The starting design was a 73-residue minibinder of three helices, modelled against a cyclic nucleotide-binding domain protein from Acidithiobacillus. No experiment has tested the structures or effects described here; all are predictions from computer models.

Target sequence: MPGIDHIEIAQFLKQHHLAQSLTISEIQTLAEYVTHAQFHLDQVIAEWGSLGEALFFCVKGEMAIVHHTADGDEVEVVRVHDGEMAGEMSFFDRQPRSARIIAKSEDTQVLVLTRARYQRLKVEKPYITVNILEQAIISLDHLFRNLSQGYTDFSTYIYGKGKR

Starting binder sequence: MPVKYSDKLFKAIFKIHKGNYTKEDLEIVRRFAESLIEALKEIEKYLKKYGKDDKKLEKKIKKLIKKVKKLSN

Structure prediction before any mutation:
Amino acid sequence: MPGIDHIEIAQFLKQHHLAQSLTISEIQTLAEYVTHAQFHLDQVIAEWGSLGEALFFCVKGEMAIVHHTADGDEVEVVRVHDGEMAGEMSFFDRQPRSARIIAKSEDTQVLVLTRARYQRLKVEKPYITVNILEQAIISLDHLFRNLSQGYTDFSTYIYGKGKR
Amino acid sequence: MPVKYSDKLFKAIFKIHKGNYTKEDLEIVRRFAESLIEALKEIEKYLKKYGKDDKKLEKKIKKLIKKVKKLSN
Repeated sequence: MPGIDHIEIAQFLKQHHLAQSLTISEIQTLAEYVTHAQFHLDQVIAEWGSLGEALFFCVKGEMAIVHHTADGDEVEVVRVHDGEMAGEMSFFDRQPRSARIIAKSEDTQVLVLTRARYQRLKVEKPYITVNILEQAIISLDHLFRNLSQGYTDFSTYIYGKGKR
Repeated sequence: MPVKYSDKLFKAIFKIHKGNYTKEDLEIVRRFAESLIEALKEIEKYLKKYGKDDKKLEKKIKKLIKKVKKLSN
């Protein structure tokens, strides 16, 4: 059984950028395909090696994508706010990432869309899946901008501390 | 020891943005862009094959494909 009602999930979806061009019926349909999870500050939303089989939609609070530097230290590479998504890079190229997703607010709420459910949604409601892909493209565009502006230790991320 | 997973895409995007990249970095980003384009084209094929002529959605798909190609440039 899901942890919360599909009606409540639909209310979360109404707040997400993904839903801005969806009808109420489409939102209710999408709510049947996602699951809800709640996290506290610094809890792990997706562990190392688990990315690639789901899309993550932040619907309250914020979360961060964390990578290892070449030296094995952890570094936040992207902050993901409510209304945005994560996991799309591993999901669409089908390559697991050396990354995890961490909750960065006291009450972080996330909707999860598995690959199996995405494939069903794609056949049943193609307009919804085009909107999901549009959000993935927006996320990619934001990564290009944010990675260059917000990441202050570029050399450490790419090469590690002992090598510049 | 955790299983090593590729972070090549994030690194390639970062190197390209900073202007210090190789041909392999470009290829990694191009493959990801192709995966997005293939996903969009698959939806377009379903729309045409099953008689669901939705010109507005088809135009949106084509616009998104162009945007992805531009980002991977």

The binder's first helix lay against the target's M89, L143, F144 and F154. Its second and third helices covered the target's helical stretch from K122 to D141, while its N-terminal loop rested on target residues P96 to S98. Each variant was made from the best design so far, called the reference, and compared with it. All mutations are in the binder.

The first variant combined S6→I, L9→W and V68→Y. S6 had made a backbone hydrogen bond with the target's P96, while L9 and V68 had touched its M89 and I137. The prediction was that this binder may well bind far less avidly. W9 still reached M89, but I6 and Y68 found no steady partner and the binder shifted. The larger side chains may have fitted poorly.

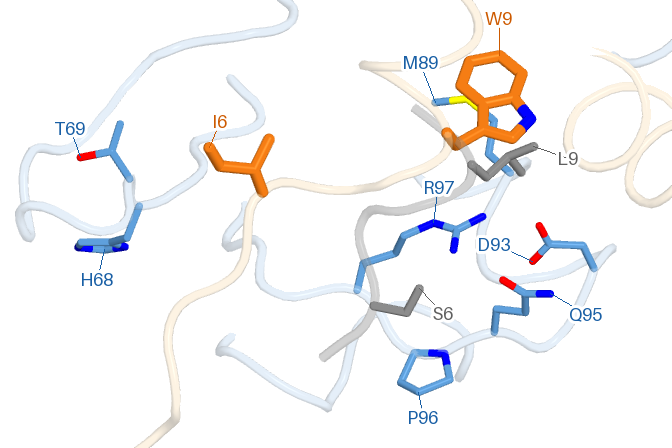
L9→W and S6→I near target M89, P96 and R97, with old side chains gray, new ones orange and target residues blue. Only one of the repeated predictions is pictured each time, with dashes for its possible hydrogen bonds; the discussion ignores those that don't recur across predictions.

I61→L changed a third-helix residue that rested on the target's V130. This variant was predicted to be a worse binder than the reference. L61 touched V130 too, so the contacts do not explain the difference.

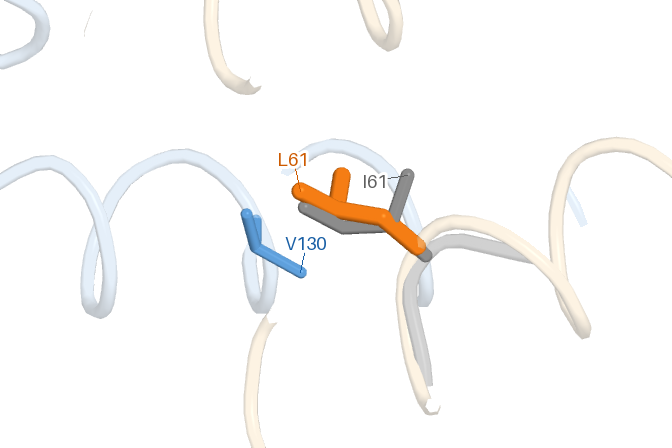
I61→L beside target V130.

Next came L9→M, F14→Y and F32→S. L9 had touched the target's M89, F14 its L147, Y151, F154 and I158, and F32 its M89, D93 and L140. Predicted binding was left essentially unchanged. In a shifted pose, M9 added target R97 and Y14 moved to target V75 and V77, while S32 only grazed the surface. Gains and losses may have cancelled.

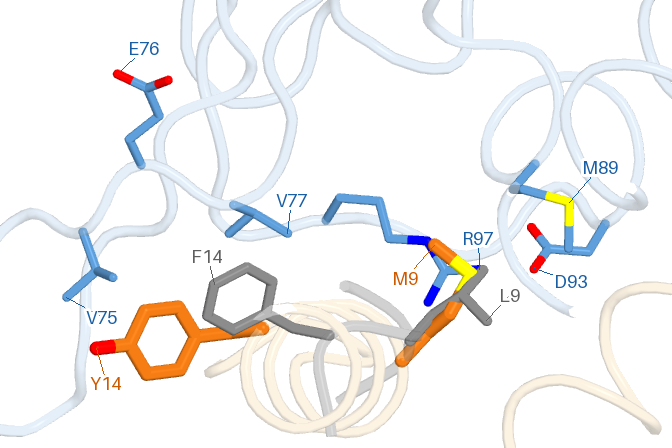
F14→Y and L9→M near target V75, V77, M89 and R97, with the old binder laid onto the new pose.

Y5→D, F10→K and K11→F were introduced together. Y5 had lain on target residues P96 to S98, F10 on target H67, M89 and L143, and K11 on target Y157 and I158. The binder became tighter in the model, and this variant became the reference. D5 skimmed the target's Q95 and R97, K10 met its V77, and F11 had no lasting contact. These sparse contacts hardly explain the gain, which may have come from the shifted pose, where binder V29 reached target F144.

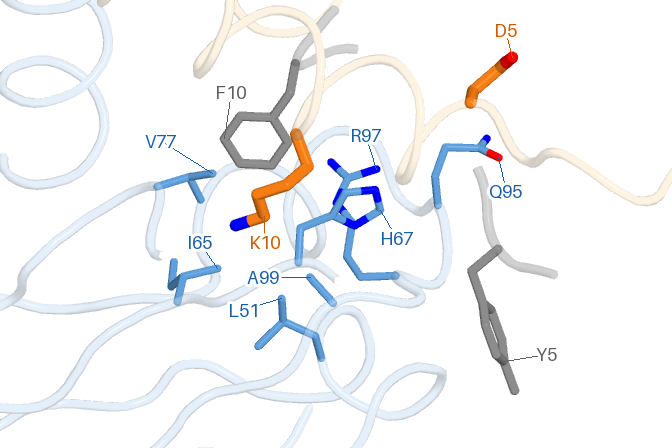
F10→K and Y5→D near target H67, V77, Q95 and R97.

D5→Y, D7→P and F11→Y then altered three residues with little hold on the target: D5 brushed its Q95 and R97, and the other two had no steady contact. Computed binding came out stronger, and all three mutations were carried forward. The binder moved again, and the restored Y5 now lay on the target's A136, S139 and L140, hydrogen bonding to the A136 backbone. P7 met target H67 and V78, while Y11 stayed free. Binder P2 and V3 also settled against target M85, P2 through a backbone hydrogen bond. This newly anchored N-terminal loop was a likely source of the gain, though no single mutation could be credited.

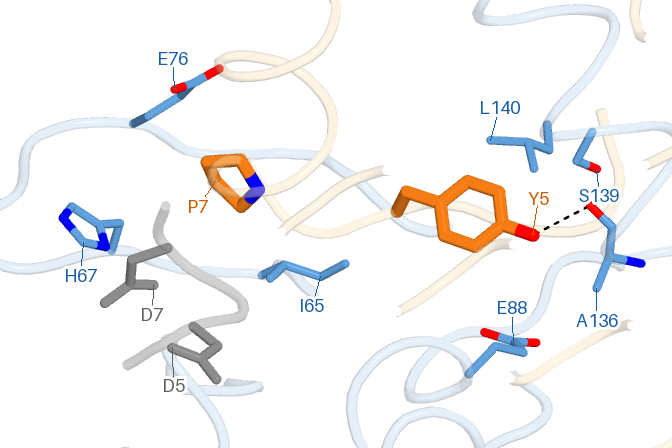
D5→Y and D7→P near target H67, A136, S139 and L140, with the old binder laid onto the new pose.

The following variant carried P7→N, L26→V and N73→F. Only P7 had held steady contacts, with the target's H67 and V78. The model suggested much less avid binding. N7 kept only H67, V26 and F73 touched nothing steadily, and binder P2 and V3 left target M85 as the pose changed. Proline restricts the backbone, so it may have helped aim the preceding loop.

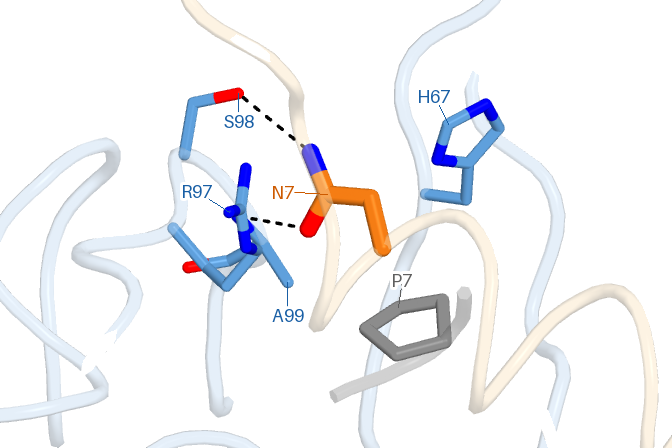
P7→N near target H67, with the old binder laid onto the new pose.

K10→F replaced a lysine that now lay against the target's L143. The variant was predicted to be about as good a binder as the reference, which stayed in place. F10 touched target L143, L147, F154 and Y157, so wider hydrophobic contact did not by itself improve the prediction.

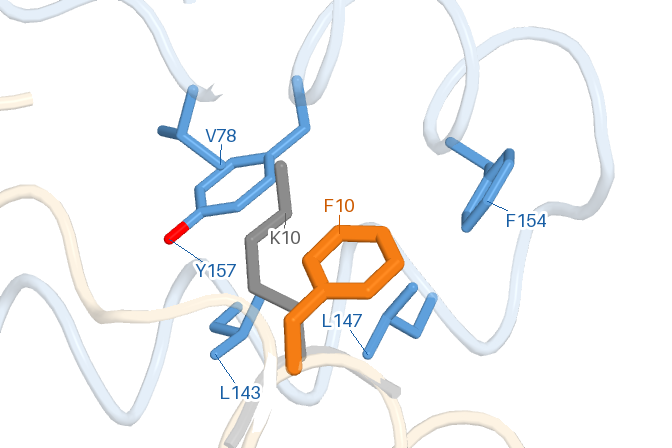
K10→F among target L143, L147, F154 and Y157.

In E34→D, L64→F and S72→M, the one interface residue was L64, which sat on the target's E134 and I137. Modelled binding was weakened. F64 kept both partners and added target V130, while D34 and M72 remained uninvolved. The ring may have been too bulky, or aspartate, a poor helix former, may have unsettled the second helix.

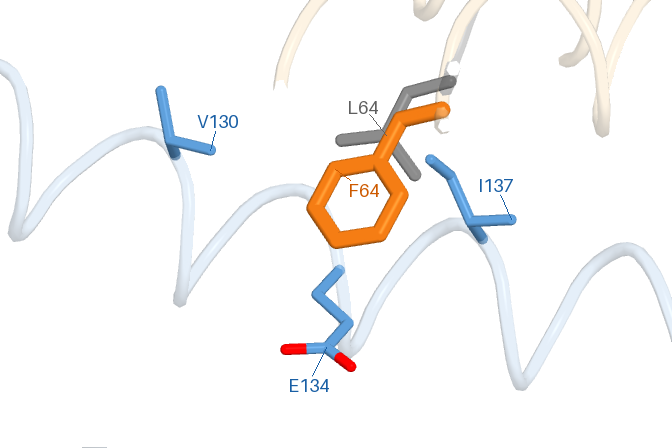
L64→F beside target V130, E134 and I137.

K4→R, H17→M and L71→M followed. K4 had touched the target's V78 and V80, formed a salt bridge with its E84, and hydrogen bonded to the backbone of its R79 and M85. Binder H17 had touched target Y151 and hydrogen bonded to the L147 backbone, and L71 had covered target L140, D141 and F144. The predicted result was a far weaker binder. R4 retained only V78 and the salt bridge, M17 moved to target S148, and M71 kept the old contacts. The lost hydrogen bonds offered a plausible reason, since keeping the charge at position 4 had not preserved them.

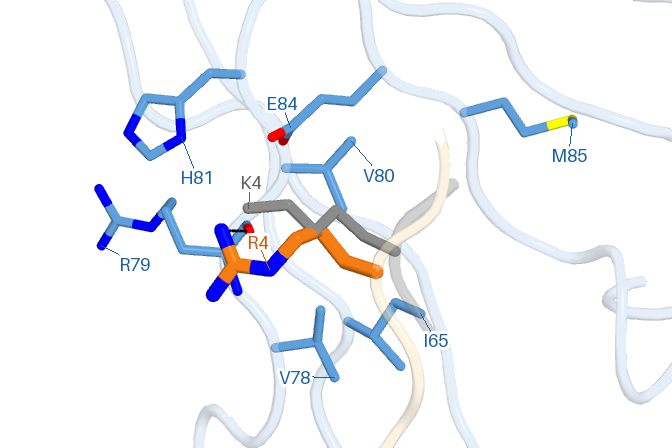
K4→R near target V78, R79, V80, E84 and M85.

Another variant joined V3→E, P7→A and I13→L. V3 had nestled among the target's M85, E88, Q135, A136 and S139, P7 against its H67 and V78, and I13 against its L143, F144 and L147. Binding came out weaker in the prediction. The binder shifted, and none of the new residues held a steady contact. A glutamate would probably be unwelcome in valine's enclosed site next to target E88, although the other mutations could have contributed.

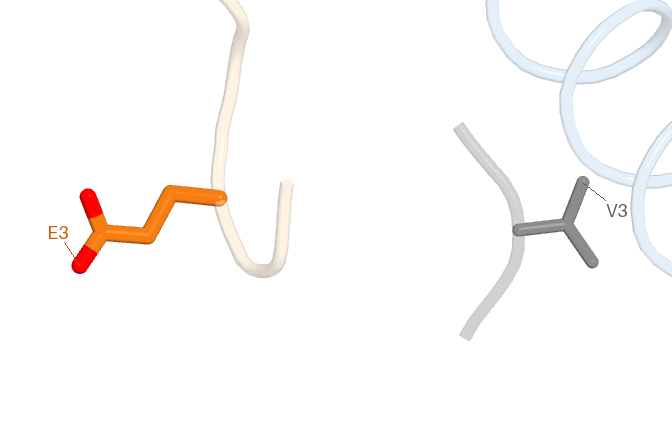
V3→E, with the old binder laid onto the new pose and no target residue close enough to be drawn.

E42→S, L71→Y and S72→D involved E42's salt bridge to the target's K122, L71's patch on target L140, D141 and F144, and the unengaged S72. This binder was expected to hold the target less avidly. S42 hydrogen bonded to K122, Y71 added a hydrogen bond to D141, and D72 stayed free. However, the pose changed and binder K4 also lost its salt bridge to target E84. The new hydrogen bonds perhaps could not replace the charge pairs.

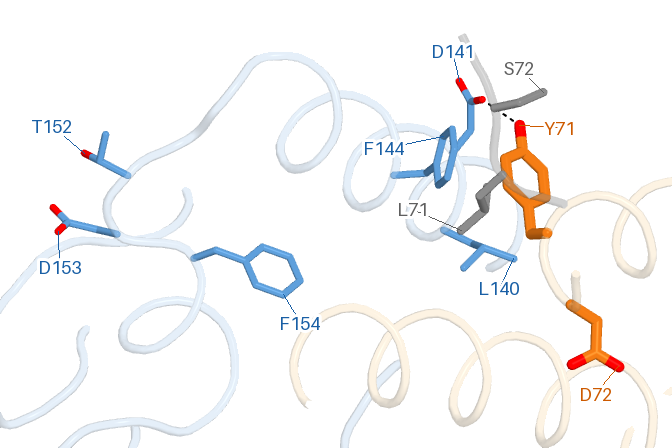
L71→Y and S72→D near target L140, D141 and F144.

H17→F, L40→I and L57→I touched all three helices. Binder H17 had contacted the target's L147 and Y151, L40 its L133, and L57 its P126, Y127 and V130. The variant was modelled as a much worse binder. F17 moved to target F154, I40 kept L133, and I57 kept only Y127. Phenylalanine could not supply histidine's hydrogen bond, and the shifted binder lost its P2 and V3 contacts with target M85; either may have mattered.

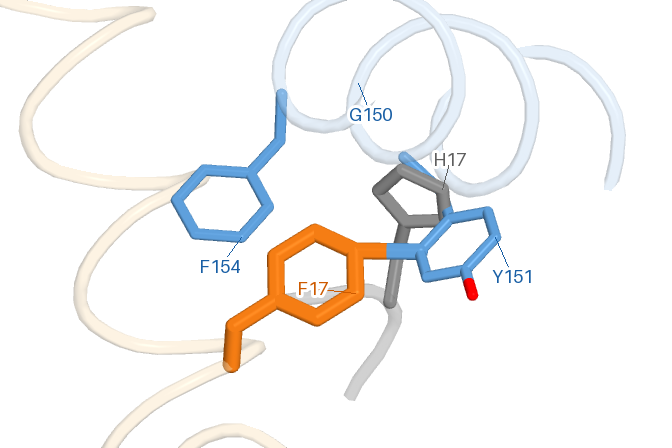
H17→F near target Y151 and F154, with the old binder laid onto the new pose.

V29→M, F32→L and K69→Q came next. V29 had touched the target's F144 and F32 its M89 and L140, while K69 had no steady partner. Predicted binding was greatly weakened. M29 spread over target L140, L143, F144 and L147, L32 added target F92, and Q69 stayed free. Yet binder P2 and V3 again left target M85, suggesting that the new packing came at the expense of the loop.

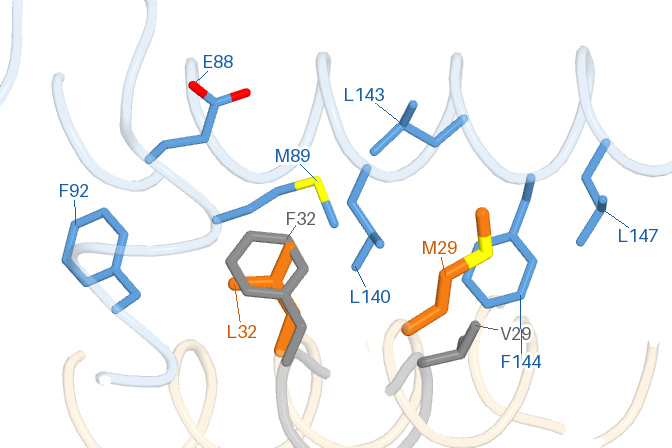
F32→L and V29→M among target M89, F92, L140, L143 and F144.

S6→E lengthened a loop residue that only brushed the target's I65, M89 and S98. The binder was predicted to become tighter, and this became the new reference. E6 lay against M89 and hydrogen bonded to both the side chain and the backbone of S98. As the only mutation, it could be credited with the gain, probably because glutamate reached polar partners that serine had not engaged.

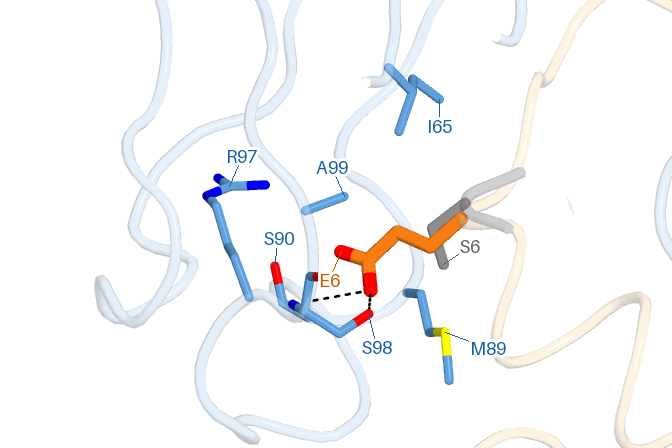
S6→E near target I65, M89 and S98.

P2→M, E42→V and L47→K were then combined. P2 had touched the target's H17 and Q135 and shared a backbone hydrogen bond with its M85. E42 had paired with target K122, and L47 had rested on target P126. Computed binding came out far weaker. The model could not place this variant with confidence, so its contacts could not be read, and disruption of those three sites was only a possible cause.

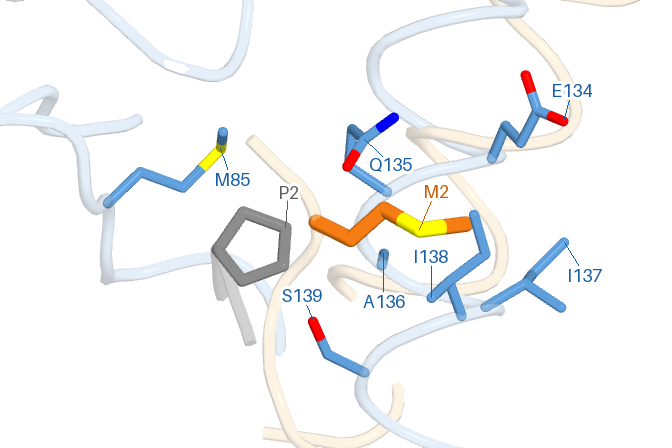
P2→M near target M85 and Q135, with the variant laid onto the earlier design's pose.

With P2→R, R31→M and L40→A, the same proline changed along with R31, which touched the target's D93 and Q95, and L40, which touched its L133. The model indicated far less avid binding. R2 kept the backbone bond to target M85 but traded Q135 for E84, M31 had no steady contact, and A40 scarcely reached L133. Binder E6 also lost its bond to the target's S98 backbone. Thinner packing and a disturbed loop may both have contributed.

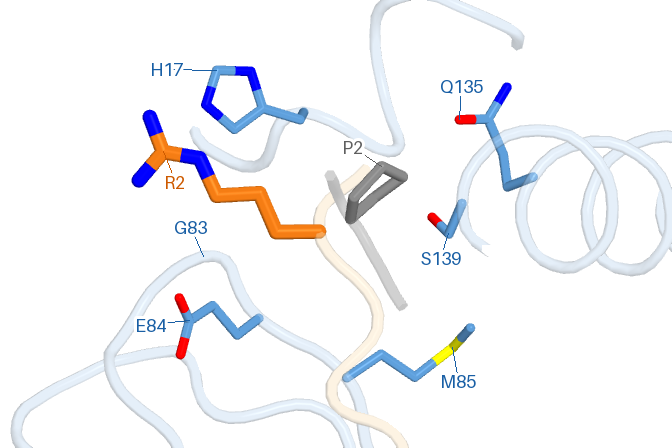
P2→R near target H17, E84, M85 and Q135.

K15→N shortened a first-helix residue lying against the target's F154. The variant was predicted to bind about as well as the reference and was not carried forward. N15 made no steady contact, while binder F14 gained target L147, suggesting that the lysine's contact was dispensable.

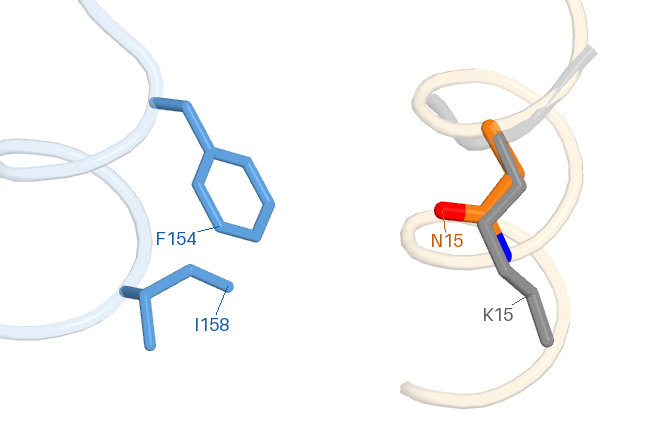
K15→N near target F154 and I158.

M1→F, Y11→W and L57→F each introduced an aromatic side chain. M1 had touched the target's I138, S139 and H142. Y11 by now lay on target D153, F154 and Y157, hydrogen bonding to the backbone of the first two, and L57 covered target P126, Y127 and V130. Modelled binding was weakened. F1 merely grazed target E84, W11 touched target F154 and I158 without those hydrogen bonds, and F57 kept the old partners. The losses at positions 1 and 11 were a plausible cause.

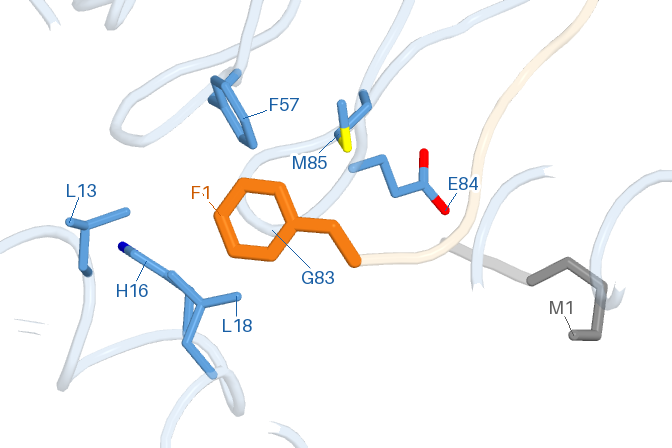
M1→F near target E84 and M85, with the old binder laid onto the new pose.

The best design overall was therefore the S6→E variant, predicted to bind far better than the start and with a confidently modelled interface. Its net changes were S6→E, D7→P, F10→K and K11→Y, with position 5 back at tyrosine.

Final binder sequence: MPVKYEPKLKYAIFKIHKGNYTKEDLEIVRRFAESLIEALKEIEKYLKKYGKDDKKLEKKIKKLIKKVKKLSN

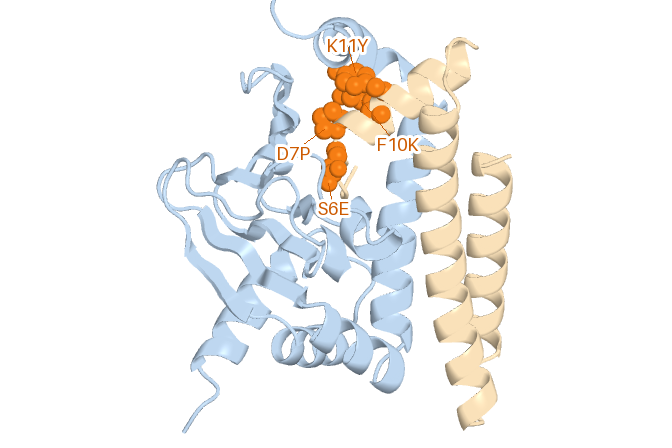
The final complex, with the target pale blue, the binder pale orange and side chains that differ from the start as orange spheres.

For this target, the predictions favored an anchored N-terminal loop. That meant P2 and K4 making backbone bonds to target M85, a small hydrophobic V3, K4 pairing with target E84, and Y5 on target A136 to L140, followed by P7. The clearest single gain was glutamate at position 6, hydrogen bonding to target S98.

Along the helices, the favored design placed hydrophobic I13, F32 and L71 around the target's L140 to F144, and aliphatic L40, I43, L57, I61 and L64 along its T129 to I137. Polar support came from binder Y11 at the target's D153 and F154 backbone, and from binder E42, K60 and K67 paired with target K122, E134 and D141. Positions 10 and 15 tolerated the single changes tried, whereas position 61 preferred isoleucine to leucine. Although most mutations were tested in groups, the predictions argued against replacing the two prolines, giving up hydrogen bonds or salt bridges, and adding hydrophobic bulk at the cost of the loop's hold.